Designing a minibinder against a 2OG-Fe(II) oxygenase

The starting design is a 65-residue minibinder with three helices, set against a mostly loop-built surface of a 2OG-Fe(II) oxygenase. All structures and binding effects here are computed, and none has been tested by experiment.

Target sequence: MKGEWCYFQGHFSPETCERILALAQRIPDQQAVMGKGGDNKDLSHRRSRVRFIQVNDPDFQFLFDEVWRLGLVANRDWFNFHITNLSYIQLAEYDASYEGKYDRHHDVFWMNGDPHYHRKLTVIVQLTDPAEYDGGDFELYDLGGAYPDKQAIRTQGTVFVFPSFVPHALRPVTRGRRHSLAVWFDGPKWR

Starting binder: QNFFFFFFFYDFDDEEEMIEFIEDLIYYYKNSDLSESSRRRLRELIEDYFELFLEIYGLDLDEFF

Folding the sequences together gives this model.
Amino acid sequence: MKGEWCYFQGHFSPETCERILALAQRIPDQQAVMGKGGDNKDLSHRRSRVRFIQVNDPDFQFLFDEVWRLGLVANRDWFNFHITNLSYIQLAEYDASYEGKYDRHHDVFWMNGDPHYHRKLTVIVQLTDPAEYDGGDFELYDLGGAYPDKQAIRTQGTVFVFPSFVPHALRPVTRGRRHSLAVWFDGPKWR
Amino acid sequence: QNFFFFFFFYDFDDEEEMIEFIEDLIYYYKNSDLSESSRRRLRELIEDYFELFLEIYGLDLDEFF
Repeated sequence: MKGEWCYFQGHFSPETCERILALAQRIPDQQAVMGKGGDNKDLSHRRSRVRFIQVNDPDFQFLFDEVWRLGLVANRDWFNFHITNLSYIQLAEYDASYEGKYDRHHDVFWMNGDPHYHRKLTVIVQLTDPAEYDGGDFELYDLGGAYPDKQAIRTQGTVFVFPSFVPHALRPVTRGRRHSLAVWFDGPKWR
Repeated sequence: QNFFFFFFFYDFDDEEEMIEFIEDLIYYYKNSDLSESSRRRLRELIEDYFELFLEIYGLDLDEFF
């Protein structure tokens, strides 16, 4: 592993970011939960509305293809994990009206009911123009080296990649509304 | 302490599944070429999961030493 994060600054155009948001409007949102399979709505820790974009949705094939390609490039160049799948994309809303946030956590968990099949990479896509909201900084914690430039990863269309064991948070949104995509790349146990 | 709170709200289906998951993480910790910071972070997360496992299933740490 050559580093603890990387990003593709401004990879998606503003037009593409807006198109993703428009296409997703037909997908019902729901209160974000913590943990698999439960109705765990701890609002002291996570306040977000989410939409689940399914891998077989033809309107989003272009998005899955590009995110998969970028994740494989990042993995090849920086992380070298065994990655075999991407199942869905989570579109997250964080709004100042409910003080949208997600406190410090990591994303390590097993998937598909198989304890030997793990989340490996977390990918965040910044969809919202940063001028449209205040607060809402995305932060990584406990890095051994350099930290990412907050303004670079806040740039609309930026694709930000880090190992799922890296602790991270979204600071409270204090004005406006932030949308982002969260994507997890999975595979057999780390090696 | 946020990691313990976060883990407490995860829905674990099977004691055997959770121990197998923890064992896989321990294997990676011992055999990976991660940086010292990443290795330390992985160890802390493994310890958190192991403590959660013992708490959920009512096991005493002394049973493993």

The binder's phenylalanine-rich helix 1 lies along target residues including M34, H105 and H106. Helix 2 runs across the target's V108, F109, W110 and H118 toward W190 and R191. Helix 3 meets the target's E4, D142 and F165 to P167, and reaches H106 and V108. Each trial edits the working design, the best so far. Edited residues always belong to the binder, and the residues they touch to the target.

Trial 1. F7->Y + S37->I. F7 in helix 1 rests on target H106, while S37 in helix 3 hydrogen-bonds to E4 and the G144 backbone. The pair is predicted to improve binding and becomes the working design. Y7 has no steady contact, but I37 packs against E4 and L143, and the binder's S35 and S38 gain hydrogen bonds to E4. Isoleucine probably adds nonpolar contact while its neighbours take over the polar role, although a few packing contacts elsewhere are lost.

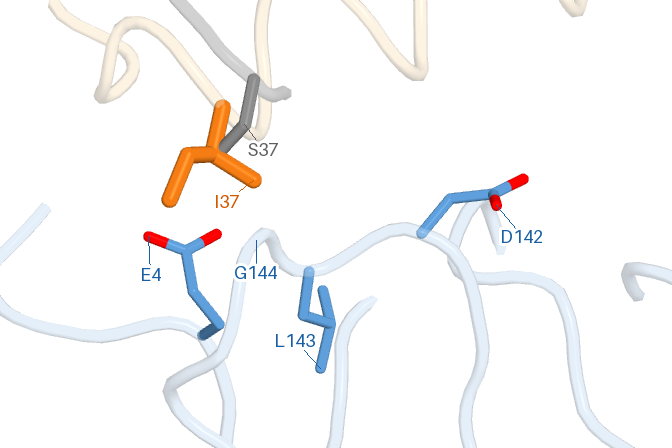
S37->I beside target E4, D142, L143 and G144, with the old side chain gray, the new one orange and target residues blue. Each close-up shows one of several predicted models, with close polar atoms joined by dashes; a bond that most other predictions lack is treated as absent in the text.

Trial 2. Y28->M + R41->P. Y28 in helix 2 lies against target F81, W190 and R191. R41 in helix 3 forms a salt bridge with D142 and touches F165 and P167. The variant underperforms badly in silico and cannot be placed with confidence. Losing the aromatic ring and putting proline inside a helix are both plausible causes.

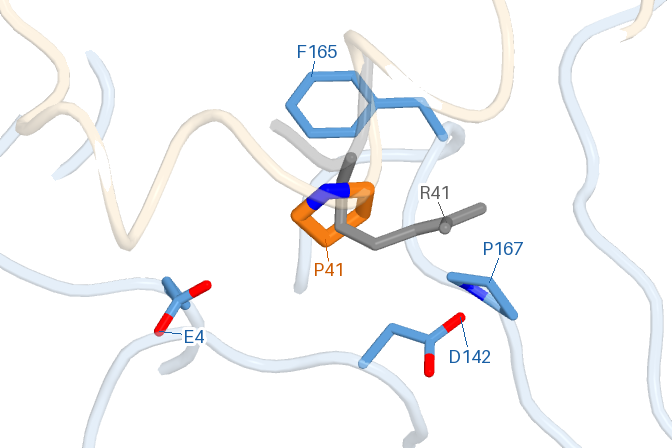
R41->P with target E4, D142, F165 and P167.

Trial 3. N2->S + R41->D. N2 in helix 1 grazes target R104; R41 pairs with D142 but also sits near the like-charged R104. Predicted binding is about unchanged, so the edits are dropped. S2 makes no lasting contact, and D41 touches P167 with its negative charge close to D142. The salt bridge seems dispensable, though new packing by the binder's L25 and L34 may compensate.

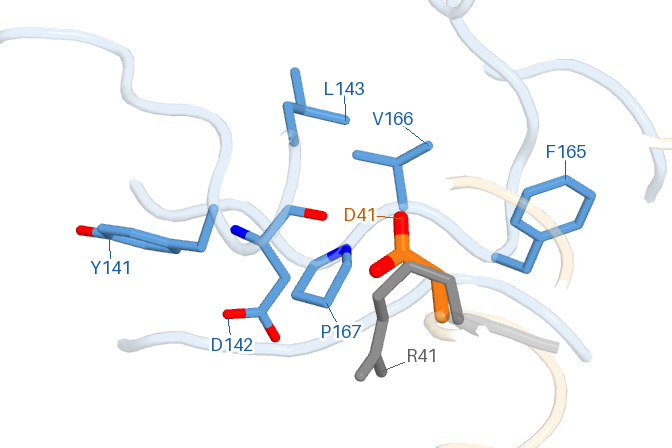
R41->D with target D142, F165, V166 and P167.

Trial 4. F6->L + L25->T. F6 in helix 1 touches target G35, and L25 in helix 2 touches W190. The modelled interaction gets much weaker, with no reliable pose. Threonine is smaller, more polar and less suited to helices than leucine, which may matter beside a tryptophan, but F6->L could also contribute.

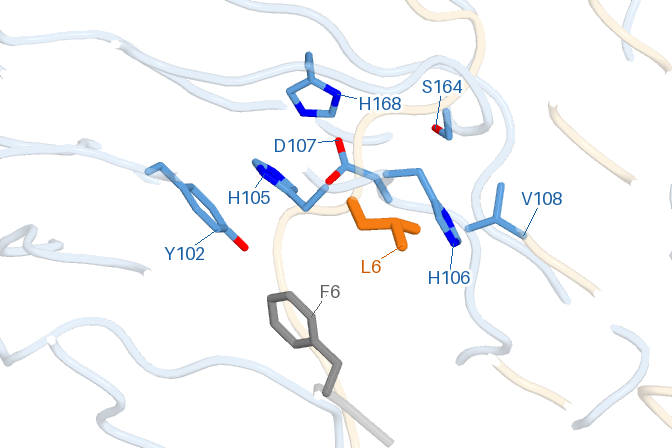
F6->L, with the variant laid onto the earlier pose, near target H105, H106 and V108.

Trial 5. L25->Y + Y28->L. These helix 2 residues both contact target W190, and Y28 also reaches F81 and R191. The exchange is predicted to bind worse, and its placement is uncertain. The composition is the same, so the patch may need the ring specifically at 28, or lack room for one at 25.

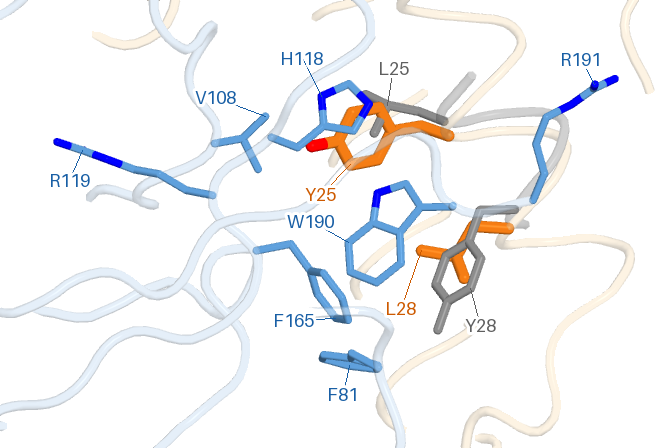
L25->Y + Y28->L with target F81, V108, W190 and R191.

Trial 6. F6->N + L45->F. F6 leans on target G35, while L45 in helix 3 nestles against H106, V108 and F165. These edits are expected to reduce affinity sharply, and no dependable pose emerges. Phenylalanine may be too bulky at 45, though the polar residue at 6 cannot be ruled out.

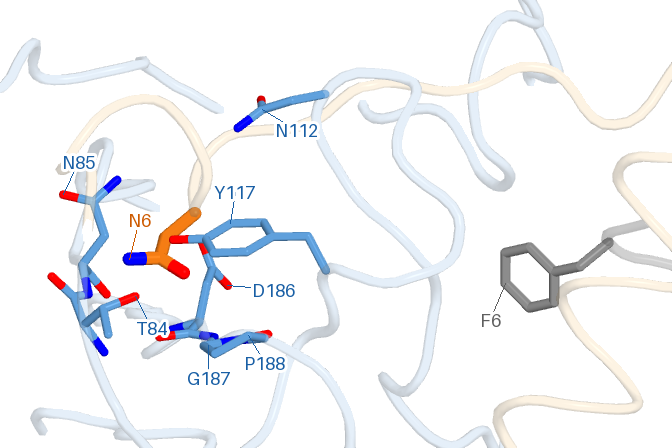
F6->N, with the variant laid onto the earlier pose, near target T84, N85 and Y117.

Trial 7. D24->Y + Y49->L. D24 in helix 2 hydrogen-bonds to target H116 and touches H118 and K189. Y49 in helix 3 rests on H106 and hydrogen-bonds to the V108 backbone. The pair is predicted to impair binding severely, leaving the pose in doubt. Leucine has no hydroxyl for that backbone bond, and tyrosine may crowd position 24; either could be responsible.

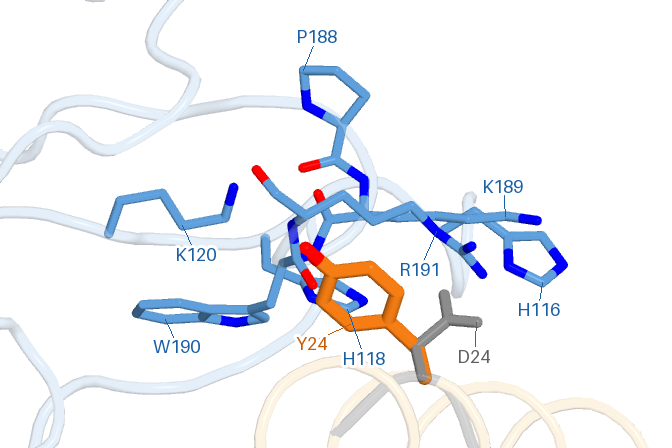
D24->Y, with the variant laid onto the earlier pose, near target H116, H118 and K189.

Trial 8. L34->Y + R41->Q. L34, in the loop before helix 3, brushes target M1, F81 and F165; R41 contacts D142, F165 and P167. This variant underperforms in silico and lacks a trustworthy pose. Since position 41 tolerated aspartate, suspicion falls more on the larger, more polar residue at 34.

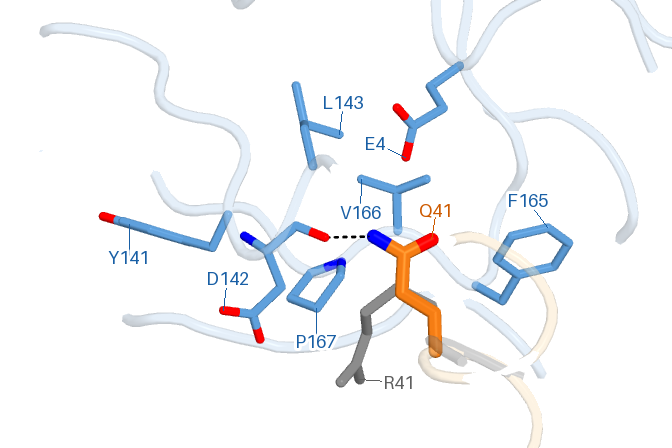
R41->Q with target D142, F165, V166 and P167.

Trial 9. F9->I + R40->K. F9 in helix 1 has no steady contact, and R40 in helix 3 only skims target D142. The modelled interaction holds level, and the working design stays. K40 makes no regular contact, while I9 forms a backbone-to-backbone hydrogen bond with target K36, which also gains a salt bridge to the binder's E17. These additions bring no evident benefit.

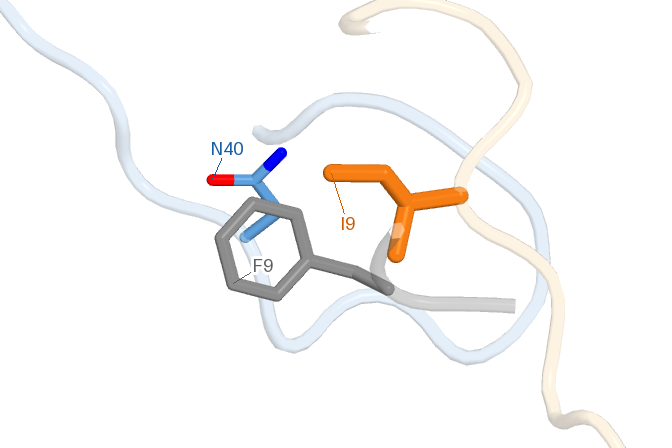
F9->I near target N40, with the old binder laid onto the new pose.

Trial 10. D14->N + Y28->E. D14, in the first loop, makes no steady contact, whereas Y28 covers target F81, W190 and R191. Predicted binding is far worse, with no convincing pose. Y28->E is the likelier cause: glutamate could in principle pair with R191, but cannot replace a ring against aromatic neighbours.

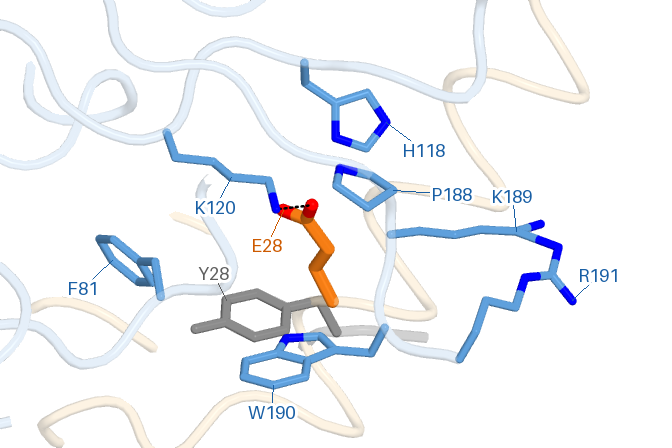
Y28->E with target F81, K189, W190 and R191.

Trial 11. D11->L + L45->V. D11 in helix 1 has no steady contact in the working design, and L45 sits against target H106, V108 and F165. The variant outperforms by a wide margin in silico and becomes the working design. The pose shifts: L11 reaches F109, V45 keeps the same partners, and the binder's L25 gains V108 while L34 settles onto M1 and F165. A new hydrophobic contact and a closer fit around the smaller valine may both help; their shares are unknown.

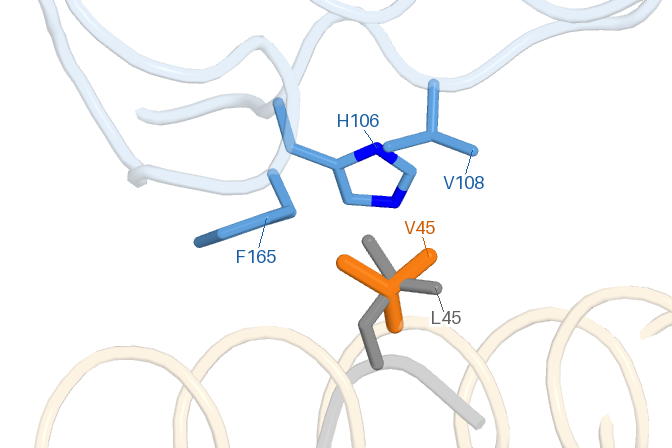
L45->V with target H106, V108 and F165.

Trial 12. D24->S + R41->L. D24 now hydrogen-bonds to target H116 and H118 and forms a salt bridge with K189. R41 bonds to the side chain and backbone of D142 and touches F165 and P167. The edits are expected to enhance affinity, and both are carried forward. In a shifted pose, S24 touches K189 and hydrogen-bonds to the W190 backbone, while L41 packs against D142, F165, V166 and P167. The binder's Y27 gains R191 and its R40 takes up the D142 backbone, though E20 and L42 lose packing. Leucine plausibly suits this largely nonpolar patch, and both edits avoid the cost of burying a charge.

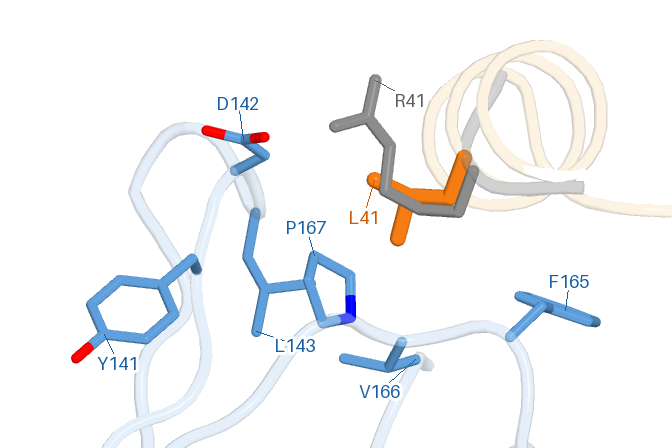
R41->L with target D142, F165, V166 and P167.

Trial 13. F6->Y + D13->E. Neither F6 nor the loop residue D13 steadily touches the target at this stage. Predicted binding hardly moves, and neither edit is kept. Y6 just grazes target D42 and E13 stays clear, as might be expected of conservative changes at the periphery.

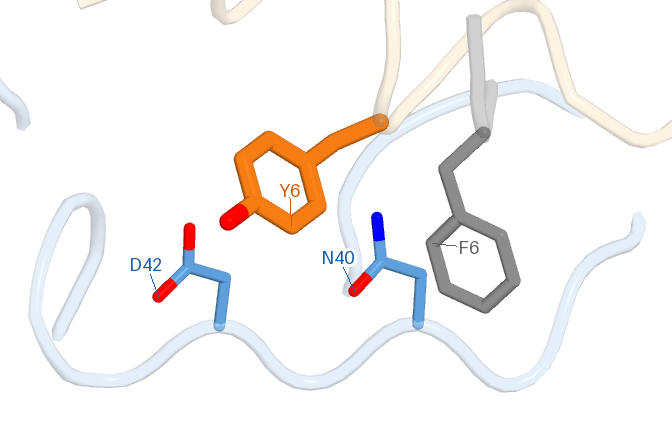
F6->Y with target N40 and D42.

Trial 14. F21->T + D33->W. F21 in helix 2 packs against target V108, F109 and H118; the loop residue D33 lightly touches M1. The modelled interaction becomes far weaker. The pose moves, T21 contacts W110 and H118 but not V108 or F109, and W33 still only skims M1. The binder's L34 loses F165 and its S35 loses M1. Threonine probably cannot fill the ring's space, although W33 may also disturb the loop.

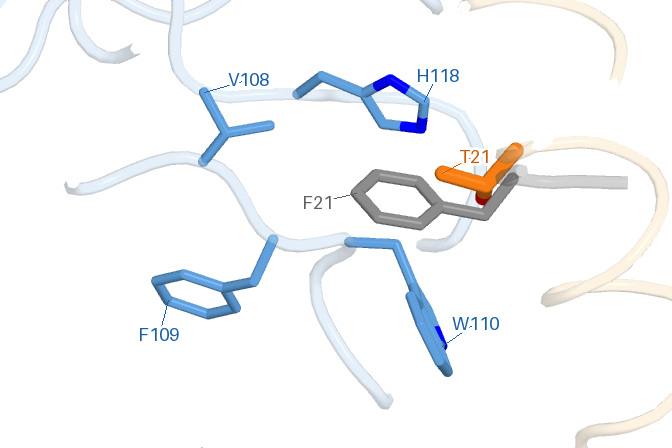
F21->T with target V108, F109, W110 and H118.

Trial 15. E17->D + E44->Q. E17 in helix 2 touches target P115, and E44 in helix 3 lies near the like-charged D142. The variant performs about the same in silico and is set aside. D17 retains P115, and Q44 has no steady partner. Removing the like charge brings no apparent gain, suggesting that the repulsion is mild.

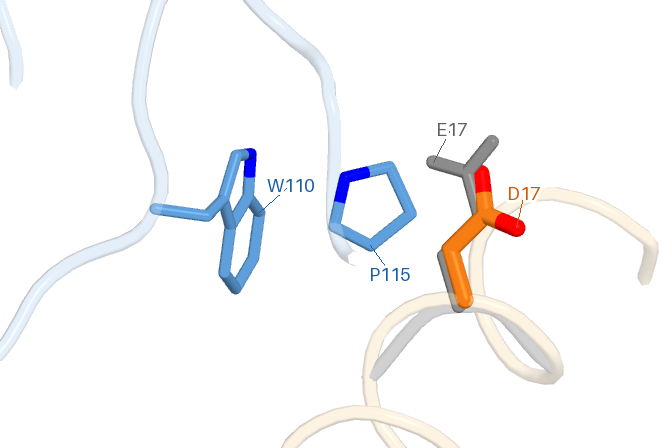
E17->D with target W110 and P115.

Trial 16. F6->M + Y7->A. Both helix 1 residues lack steady target contacts. Expected affinity is similar, so the working design stands. M6 and A7 remain out of contact too, which suggests that neither ring is needed in this pose.

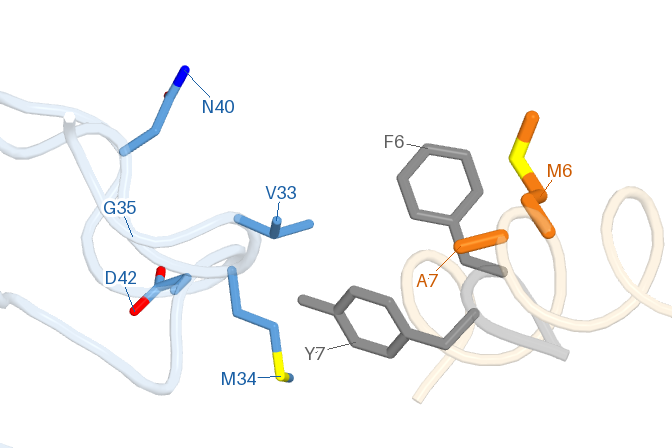
F6->M + Y7->A near target M34, G35, N40 and D42.

Trial 17. E17->L + S35->N. E17 rests on target P115, while the loop residue S35 touches M1 and hydrogen-bonds to E4. No real change in binding is predicted, and the edits are not retained. L17 still meets P115; N35 loses M1 but keeps the bond to E4. Position 17 seems indifferent to charge.

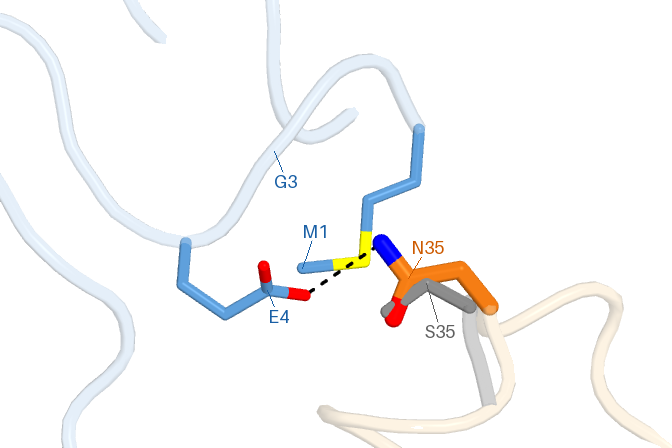
S35->N with target M1, G3 and E4.

Trial 18. Y10->E + S35->T. Y10 in helix 1 has no steady partner, and S35 engages target M1 and E4. The modelled interaction is essentially as strong as before, and the working design remains. E10 makes no stable contact, while T35 keeps both partners, presumably because it preserves the hydroxyl. The binder's L34 loses F81 and F165 without evident cost.

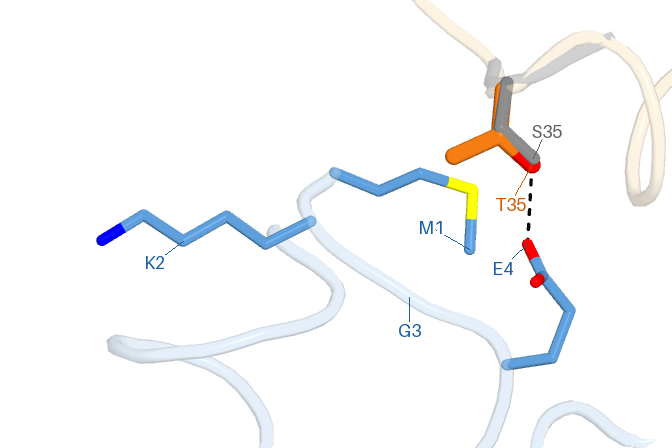
S35->T with target M1, K2 and E4.

The best design comes from trial 12 and carries F7->Y + D11->L + D24->S + S37->I + R41->L + L45->V. It is predicted to bind far better than the start, with a confidently modelled interface.

Final binder: QNFFFFYFFYLFDDEEEMIEFIESLIYYYKNSDLSEISRRLLREVIEDYFELFLEIYGLDLDEFF

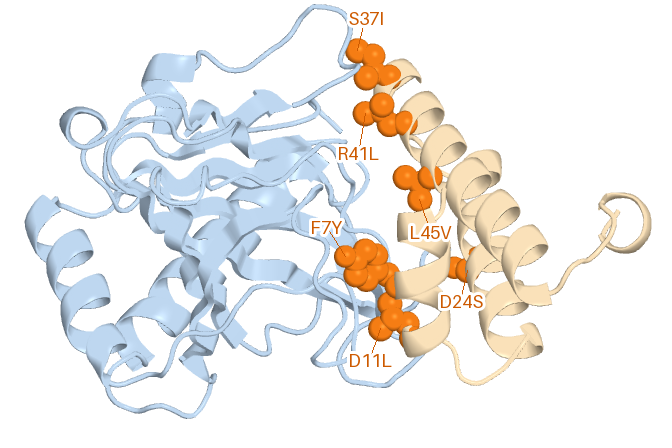
The final complex, with the target pale blue, the binder pale orange and side chains that differ from the start as orange spheres.

The predictions favor a largely hydrophobic interface carried by binder helices 2 and 3, though paired edits leave each individual preference an inference. They favor aromatic rings at binder 21, against target V108, F109 and H118, and at 28, against F81, W190 and R191. Aliphatic side chains suit the other nonpolar patches: binder L25 on V108 and W190, I37 by L143, L41 on F165 to P167, and a compact V45 on H106, V108 and F165. Binder L34 sits by the target's M1, F81 and F165, and L11 ends up against W110.

The favored polar contacts are mostly uncharged side-chain hydrogen bonds: binder S24 to the target's W190 backbone, Y49 to the V108 backbone, and S35 and S38 to E4. Salt bridges from 24 and 41 appear unnecessary, and binder positions 6, 7, 10, 13, 17 and 44 tolerate the changes tried in the final pose. The predictions argue against removing the rings at 21, 28 or 49, placing aromatic bulk at 24, 25, 34 or 45, shrinking L25 to a polar residue, or putting proline into helix 3.